# Substitutions in a nanobody directed at aspartate 1-decarboxylase

The starting design is a 126-residue nanobody with no reliably predicted position on its target, aspartate 1-decarboxylase from unclassified Candidatus Omnitrophota. All structures and effects on binding described here are computed, and none has been measured.

Target sequence: MLRMMCKSKIQKARITKTKLYYEGSIGVDKKILEASNIYPNEIVQVLNLNNGSRLETYVIEEEENSGEIALYGPAARMGQVGDVIIIISRAMVEAKEVQNLKTKVVYVDDNNKIITK

Starting nanobody: QVQLVESGGGLVQAGGSLRLSCAASGLTDDIRAMAWFRRAPGKEREFVAAIGLRNGNTYYADSVKGRFTISRDHAKNTVSLQMNSLRPEDTAVYYCAAKETGRGSDYYDEKKYDYWGQGTRVTVSA

The two are predicted to dock like this:
Amino acid sequence: MLRMMCKSKIQKARITKTKLYYEGSIGVDKKILEASNIYPNEIVQVLNLNNGSRLETYVIEEEENSGEIALYGPAARMGQVGDVIIIISRAMVEAKEVQNLKTKVVYVDDNNKIITK
Amino acid sequence: QVQLVESGGGLVQAGGSLRLSCAASGLTDDIRAMAWFRRAPGKEREFVAAIGLRNGNTYYADSVKGRFTISRDHAKNTVSLQMNSLRPEDTAVYYCAAKETGRGSDYYDEKKYDYWGQGTRVTVSA
């Protein structure tokens, strides 16, 4: 039996760009993606602390160490620059391995730079 | 709108140097990278060098590594290609290109570049 589990999350990133008339996705700084084990084209949930919105979209890479977090296309209606979001990546995990799953949590500062906690 | 104008092309002896410049106007906060591509007579356009505008990382085709340097002047909104130790096979039309946000981090693929200059000709004589 497979279970849908939270594999990783990016905690409290700040949106730096929105672009409504564009192909829909969420752009994320490559350094943050690597730290959170999230791949280009992976589908993630985006949860907005400022307005309570929830959306799913795919990820594209933004420039490494740019601090870029961008909402493109329809996702742009779900937040604005400066909003704080949580990004959740999920995985299908065998029931026998659920006890061994450790969710990777990546924290960032107000400039979307990775911090250790 | 985004406009890219190349300059600095010309005729040079093998072993010589040239500096190409790309003056960019109308750049928006959407532009993430600028690059140089070249097209030699009878050949397809190929990647030469790129620079990420936010991180400053540089990328080079193997054929030009160690000889060419891409750089950016923030104050003048220009990107330059210093070409040293030029060879006859470097003869080509050199194009400046710019890539918008949301195209990923692949700097080598010309299909990811949204804006192009008209090109400047470089001829390297034996």
């Amino acid at each position: 039996m497979l279970r849908m589990m939270c594999k990783s999350k990016i905690q409290k990133a700040r949106i730096t760009k929105t672009k409504l008339y564009y192909e829909g996705s969420i752009g994320v700084d490559k350094k943050i993606l690597e730290a959170s084990n999230i791949y280009p084209n992976e589908i993630v949930q985006v949860l907005n602390l400022n307005n309570g919105s929830r959306l799913e979209t795919y990820v594209i890479e933004e420039e490494e160490n740019s601090g870029e977090i961008a909402l493109y296309g329809p996702a742009a209606r779900m937040g604005q620059v400066g909003d704080v979001i949580i990004i959740i990546s999920r995985a299908m995990v065998e029931a026998k391995e659920v006890q061994n799953l450790k969710t990777k949590v990546v924290y960032v500062d107000d400039n979307n730079k990775i911090i250790t906690k | 709108q985004v406009q890219l104008v190349e300059s600095g092309g010309g005729l040079v002896q093998a072993g010589g140097s040239l500096r190409l410049s790309c003056a960019a106007s109308g750049l928006t906060d959407d532009i993430r990278a600028m690059a140089w591509f070249r097209r030699a007579p009878g050949k397809e356009r190929e990647f030469v060098a790129a620079i990420g505008l936010r991180n400053g990382n540089t990328y080079y085709a193997d054929s030009v590594k160690g000889r060419f340097t891409i750089s950016r002047d923030h104050a003048k909104n220009t990107v330059s290609l210093q070409m040293n130790s030029l060879r006859p096979e470097d003869t080509a039309v050199y194009y400046c290109a710019a890539k918008e946000t949301g195209r990923g981090s692949d700097y080598y693929d010309e299909k990811k570049y949204d804006y192009w200059g008209q090109g400047t000709r470089v001829t390297v004589s034996a």

Residues are numbered sequentially along each chain, without an antibody numbering scheme.

## E100V and T101K

The first variant replaces Glu100 and Thr101 in the nanobody's CDR3, neither of which has defined contacts. Together the substitutions are predicted to impair binding. Placement remains uncertain, and their effects cannot be separated.

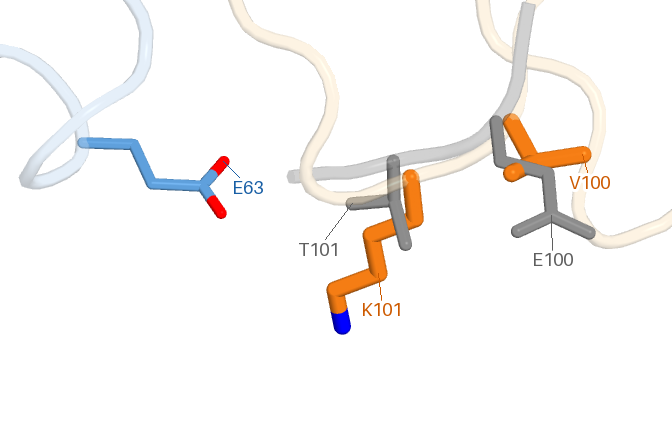
E100V and T101K near target Glu63, with the earlier binder overlaid on the new pose, old side chains in gray, new ones in orange and target residues in blue. Dashes in these pictures mark polar contacts in a single prediction; the description keeps to bonds found in a majority of the models.

## T101N

Binder Thr101, still without known partners, becomes asparagine. This is computed to be unfavorable. No dependable pose emerges to explain why, and the starting design remains the incumbent.

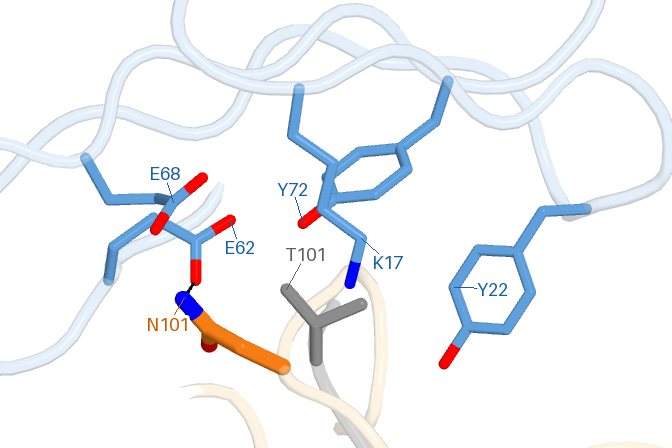
T101N with target Lys17, Tyr22, Glu62, Glu68 and Tyr72.

## G104I

Isoleucine replaces CDR3 Gly104, which also has no assignable contacts. The substitution is predicted to improve binding and is carried forward.

The nanobody now adopts a defined pose. Its Ile104 lies against target Lys30, Glu62 and Glu63 and forms a backbone-to-backbone hydrogen bond with target Glu61. The branched side chain probably restrains the loop while covering the aliphatic stems of these charged residues.

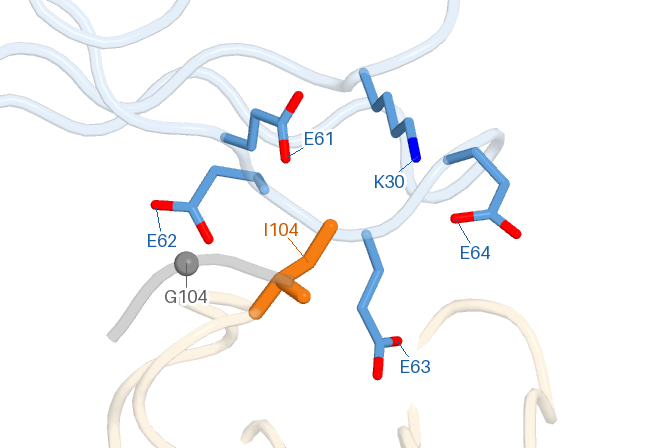
G104I with target Lys30 and Glu61 through Glu64.

## R32A

CDR1 Arg32 packs against and forms a salt bridge with target Glu68, hydrogen-bonds to the backbone of target Thr16, and sits near the like-charged target Lys17. Truncation to alanine is predicted to be strongly deleterious. The defined pose is lost, suggesting that arginine's bonds outweigh any repulsion from the lysine.

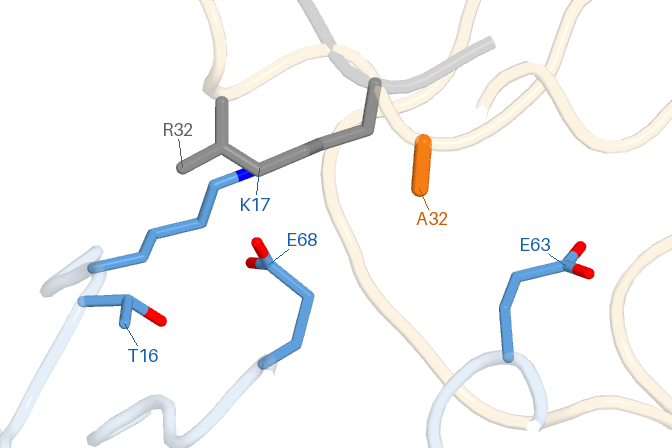
R32A with target Thr16, Lys17, Glu63 and Glu68.

## T101F

In the incumbent, binder Thr101 nestles against target Lys19, Tyr22 and Tyr72. Phenylalanine here is computed to be highly unfavorable. The nanobody can no longer be placed reliably, perhaps because the space is too small for a ring despite its aromatic neighbors.

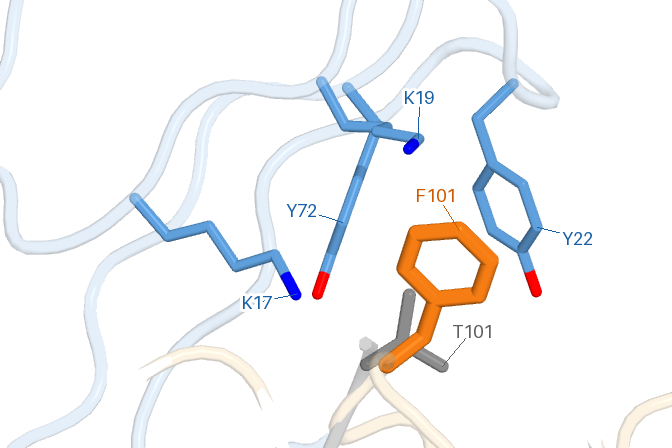
T101F with target Lys17, Lys19, Tyr22 and Tyr72.

## R32S

Serine replaces binder Arg32, the partner of target Thr16 and Glu68. The change is predicted to impair binding severely, and the pose becomes uncertain. Serine can form hydrogen bonds, but it is uncharged and probably too short to link these partners.

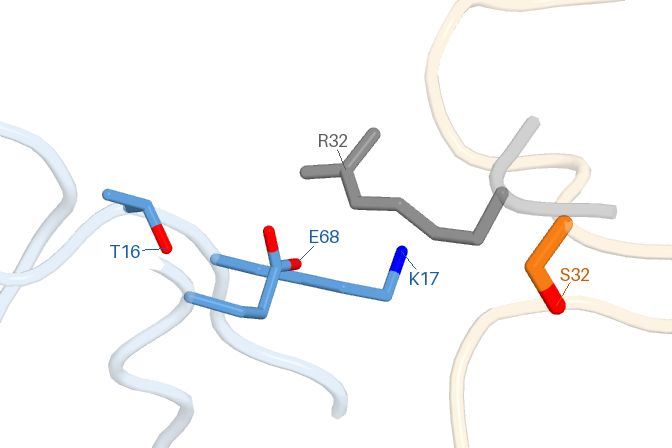
R32S with target Thr16, Lys17 and Glu68.

## R54H

CDR2 Arg54 rests on target Ser66 and hydrogen-bonds to its backbone. A histidine in its place is predicted to be deleterious. It only grazes target Glu68, and binder Arg32 also loses its bond to target Thr16. The shorter side chain may fail to hold this edge of the interface in position.

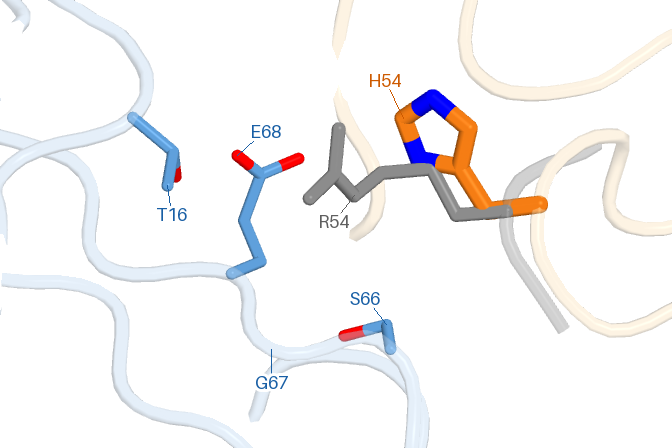
R54H with target Thr16, Ser66, Gly67 and Glu68.

## T101P

Proline replaces binder Thr101 beside target Lys19, Tyr22 and Tyr72. The variant is computed to be strongly unfavorable and has no settled pose. Proline removes both the hydroxyl and the backbone NH, and its ring may distort CDR3.

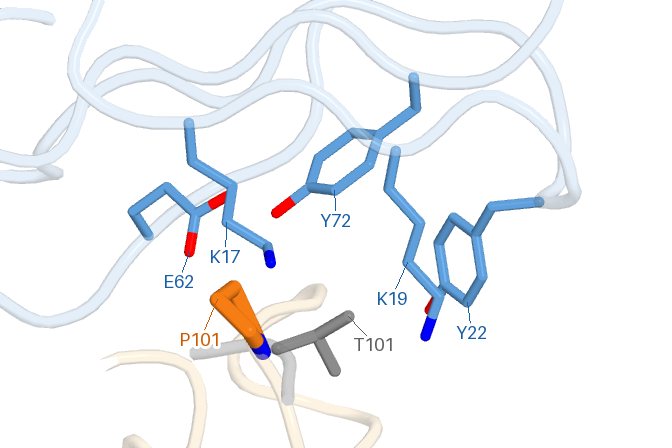
T101P with target Lys17, Lys19, Tyr22, Glu62 and Tyr72.

## I104Y

Binder Ile104, which packs against target Lys30, Glu62 and Glu63 and pairs with the Glu61 backbone, becomes tyrosine. This is predicted to impair binding greatly. As with glycine, the pose is unresolved, which suggests that the site suits a compact aliphatic group better than a large ring.

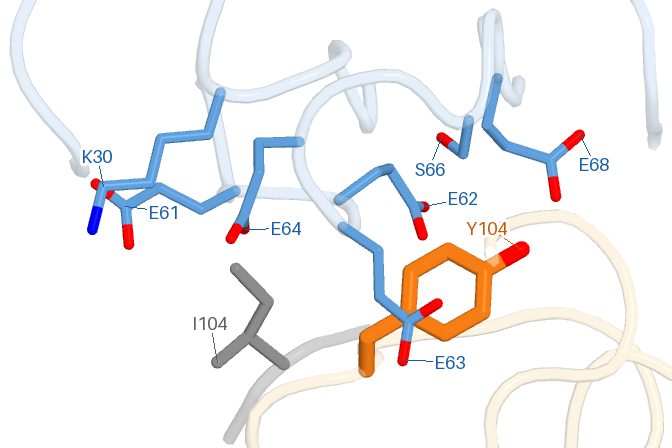
I104Y overlaid on the earlier design's pose, with target Lys30, Glu61 through Glu64, Ser66 and Glu68.

## E100W

Binder Glu100 forms a salt bridge with target Lys19, and its backbone hydrogen-bonds to target Lys17. Substituting tryptophan is predicted to be deleterious. The backbone bond survives, the indole lies against both lysines, and binder Asp114 takes up a bridge to target Lys19. These gains apparently do not make up for the original charge pair.

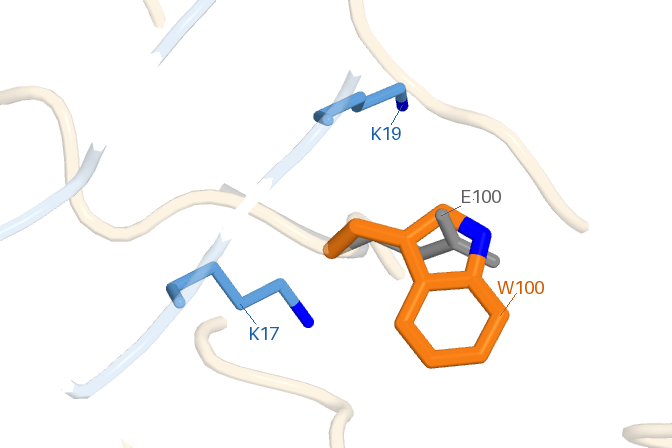
E100W with target Lys17 and Lys19.

## N55G

CDR2 Asn55 packs against target Glu63 and hydrogen-bonds to it and to the backbone of target Glu64. Glycine here is predicted to be beneficial, and the variant becomes the incumbent.

The backbones of binder Gly55, Gly56 and Asn57 now all hydrogen-bond to target Glu63, with Asn57 also packing against it. Binder Tyr59 loses its bond to that glutamate, Tyr107 loses its packing there, and Arg103 leaves target Tyr22. Glycine's flexibility probably lets the loop cradle the carboxylate with main-chain amides, outweighing those losses.

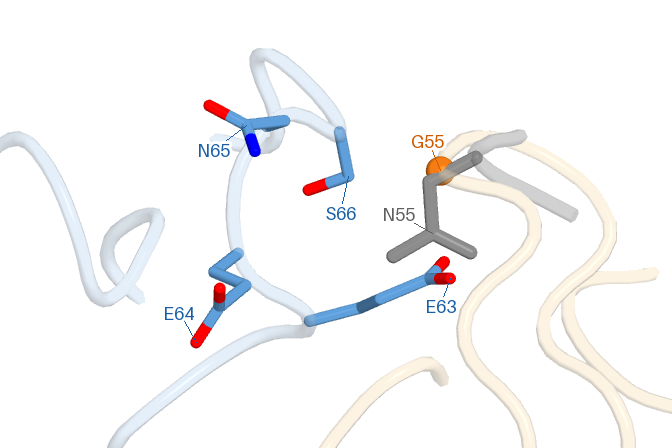
N55G with target Glu63, Glu64, Asn65 and Ser66.

## G52L and T101M

CDR2 Gly52 only brushes target Glu63. Binder Thr101 contacts target Lys19, Tyr22 and Tyr72, and now also hydrogen-bonds to Tyr22. Changing them to leucine and methionine is computed to be very unfavorable, leaving no reliable pose. Either larger side chain could crowd the interface, so the effect cannot be assigned to one.

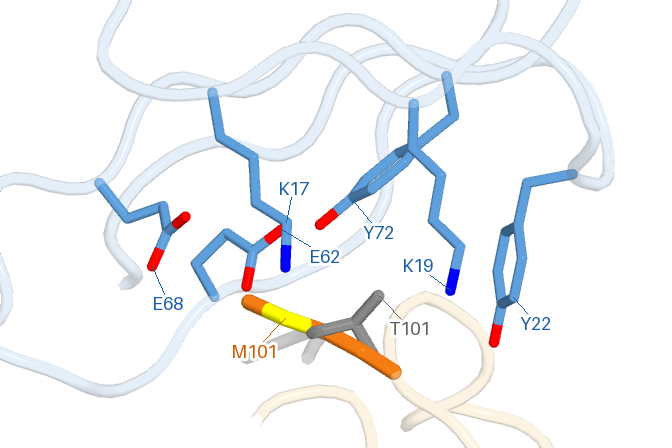
T101M with target Lys17, Lys19, Tyr22, Glu62, Glu68 and Tyr72.

## R103Y

CDR3 Arg103 forms a salt bridge with target Glu23, lies on target Ile60 and bonds through its backbone to target Glu62. Tyrosine is predicted to be roughly neutral, and the incumbent keeps arginine.

The packing and backbone bond persist, while the bridge disappears and another forms between binder Arg54 and target Glu68. Either the original bridge contributes little or the new one compensates.

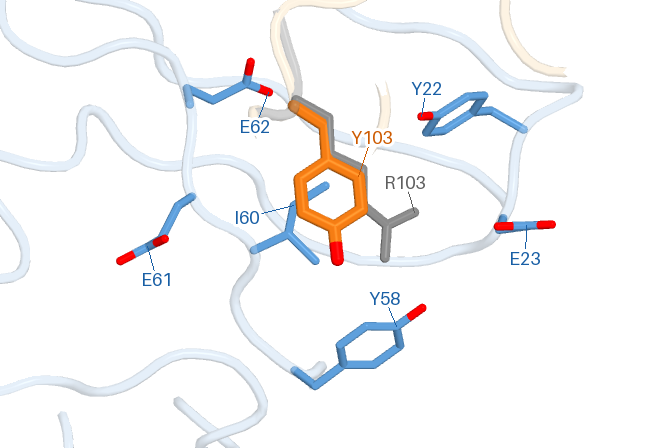
R103Y with target Tyr22, Glu23, Tyr58, Ile60, Glu61 and Glu62.

## N57Y and Y107F

Binder Asn57 meets target Glu63 through packing and a backbone hydrogen bond, whereas CDR3 Tyr107 scarcely reaches it. Replacing them with tyrosine and phenylalanine, respectively, is predicted to impair binding sharply. The nanobody's position becomes uncertain. A ring at position 57 might disrupt the CDR2 cradle, but neither substitution is tested alone.

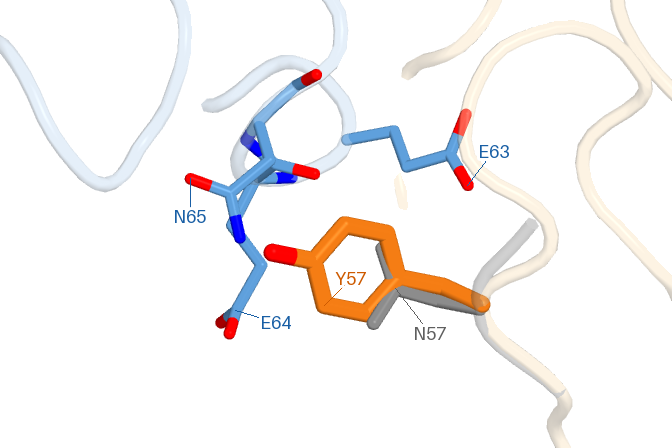
N57Y overlaid on the earlier design's pose, with target Glu63, Glu64 and Asn65.

## Y107M and K111S

In CDR3, Tyr107 has marginal contact with target Glu63, and Lys111 has no persistent target partner. Their replacement by methionine and serine is computed to be favorable, and both are carried forward.

Neither new residue consistently touches the target. Elsewhere, binder Arg32 gains packing against target Lys17, and binder Arg54 forms a salt bridge with target Glu68. The benefit may be indirect, although that bridge also appears in the neutral R103Y variant. The contacts do not fully explain the result or single out either substitution.

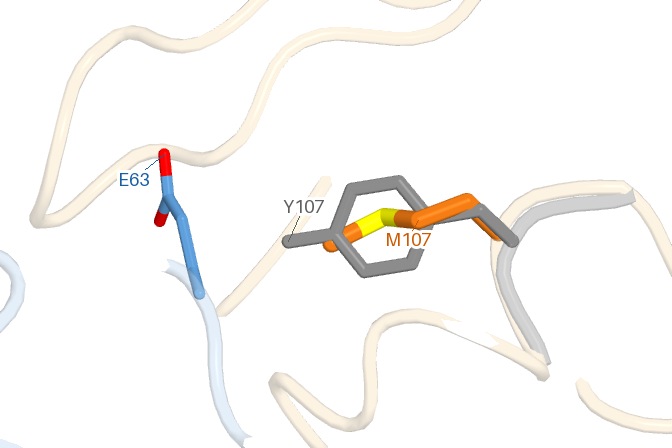
Y107M with target Glu63.

## R32K

Lysine replaces binder Arg32, preserving the charge of a residue that engages target Thr16, Lys17 and Glu68. The substitution is predicted to be highly deleterious.

The lysine instead hydrogen-bonds to target Tyr22 and pairs with target Glu62. Binder Asp30 and Arg54 lose their hydrogen bonds to target Lys17 and Ser66, respectively. Taken with alanine and serine, this suggests that the site needs the reach and multiple hydrogen-bond donors of arginine's guanidinium group.

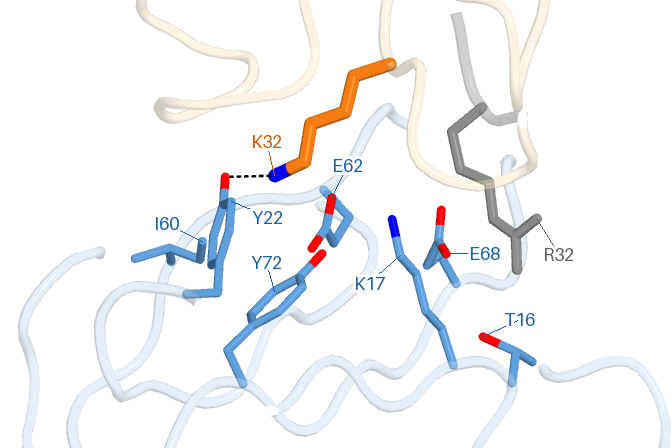
R32K with target Thr16, Lys17, Tyr22, Glu62 and Glu68 among the residues shown.

## The final design

The best design carries N55G, G104I, Y107M and K111S. Together they are predicted to improve binding greatly over the start, with a confidently modelled interface.

Final nanobody: QVQLVESGGGLVQAGGSLRLSCAASGLTDDIRAMAWFRRAPGKEREFVAAIGLRGGNTYYADSVKGRFTISRDHAKNTVSLQMNSLRPEDTAVYYCAAKETGRISDMYDESKYDYWGQGTRVTVSA

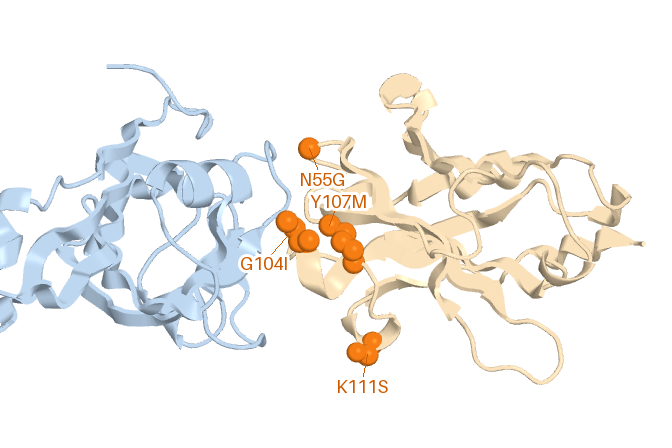
The final complex, with the target in pale blue, the binder in pale orange and side chains that differ from the start as orange spheres.

## What the target wants from a binder

The predictions favor a binder that meets this charged surface with all three CDRs. In CDR3, they favor a branched aliphatic Ile104 against target Lys30, Glu62 and Glu63, a small hydroxyl-bearing Thr101 beside target Tyr22 and Tyr72, and an acidic Glu100 facing target Lys19. Binder position 103 accepts arginine or tyrosine, both of which cover target Ile60.

In CDR1, the preference is for arginine at 32, linking target Thr16 and Glu68, while binder Asp30, never varied, pairs with target Lys17. In CDR2, it is for the long Arg54 reaching target Ser66 and Glu68, and for Gly55 in a loop whose backbone holds target Glu63.

The predictions argue against shortening binder Arg32 or Arg54, even when charge is conserved at 32, against aromatic rings at binder positions 100, 101 and 104, and against proline at 101. Added bulk at binder positions 52 and 57 is also suspect, though that evidence comes only from paired substitutions.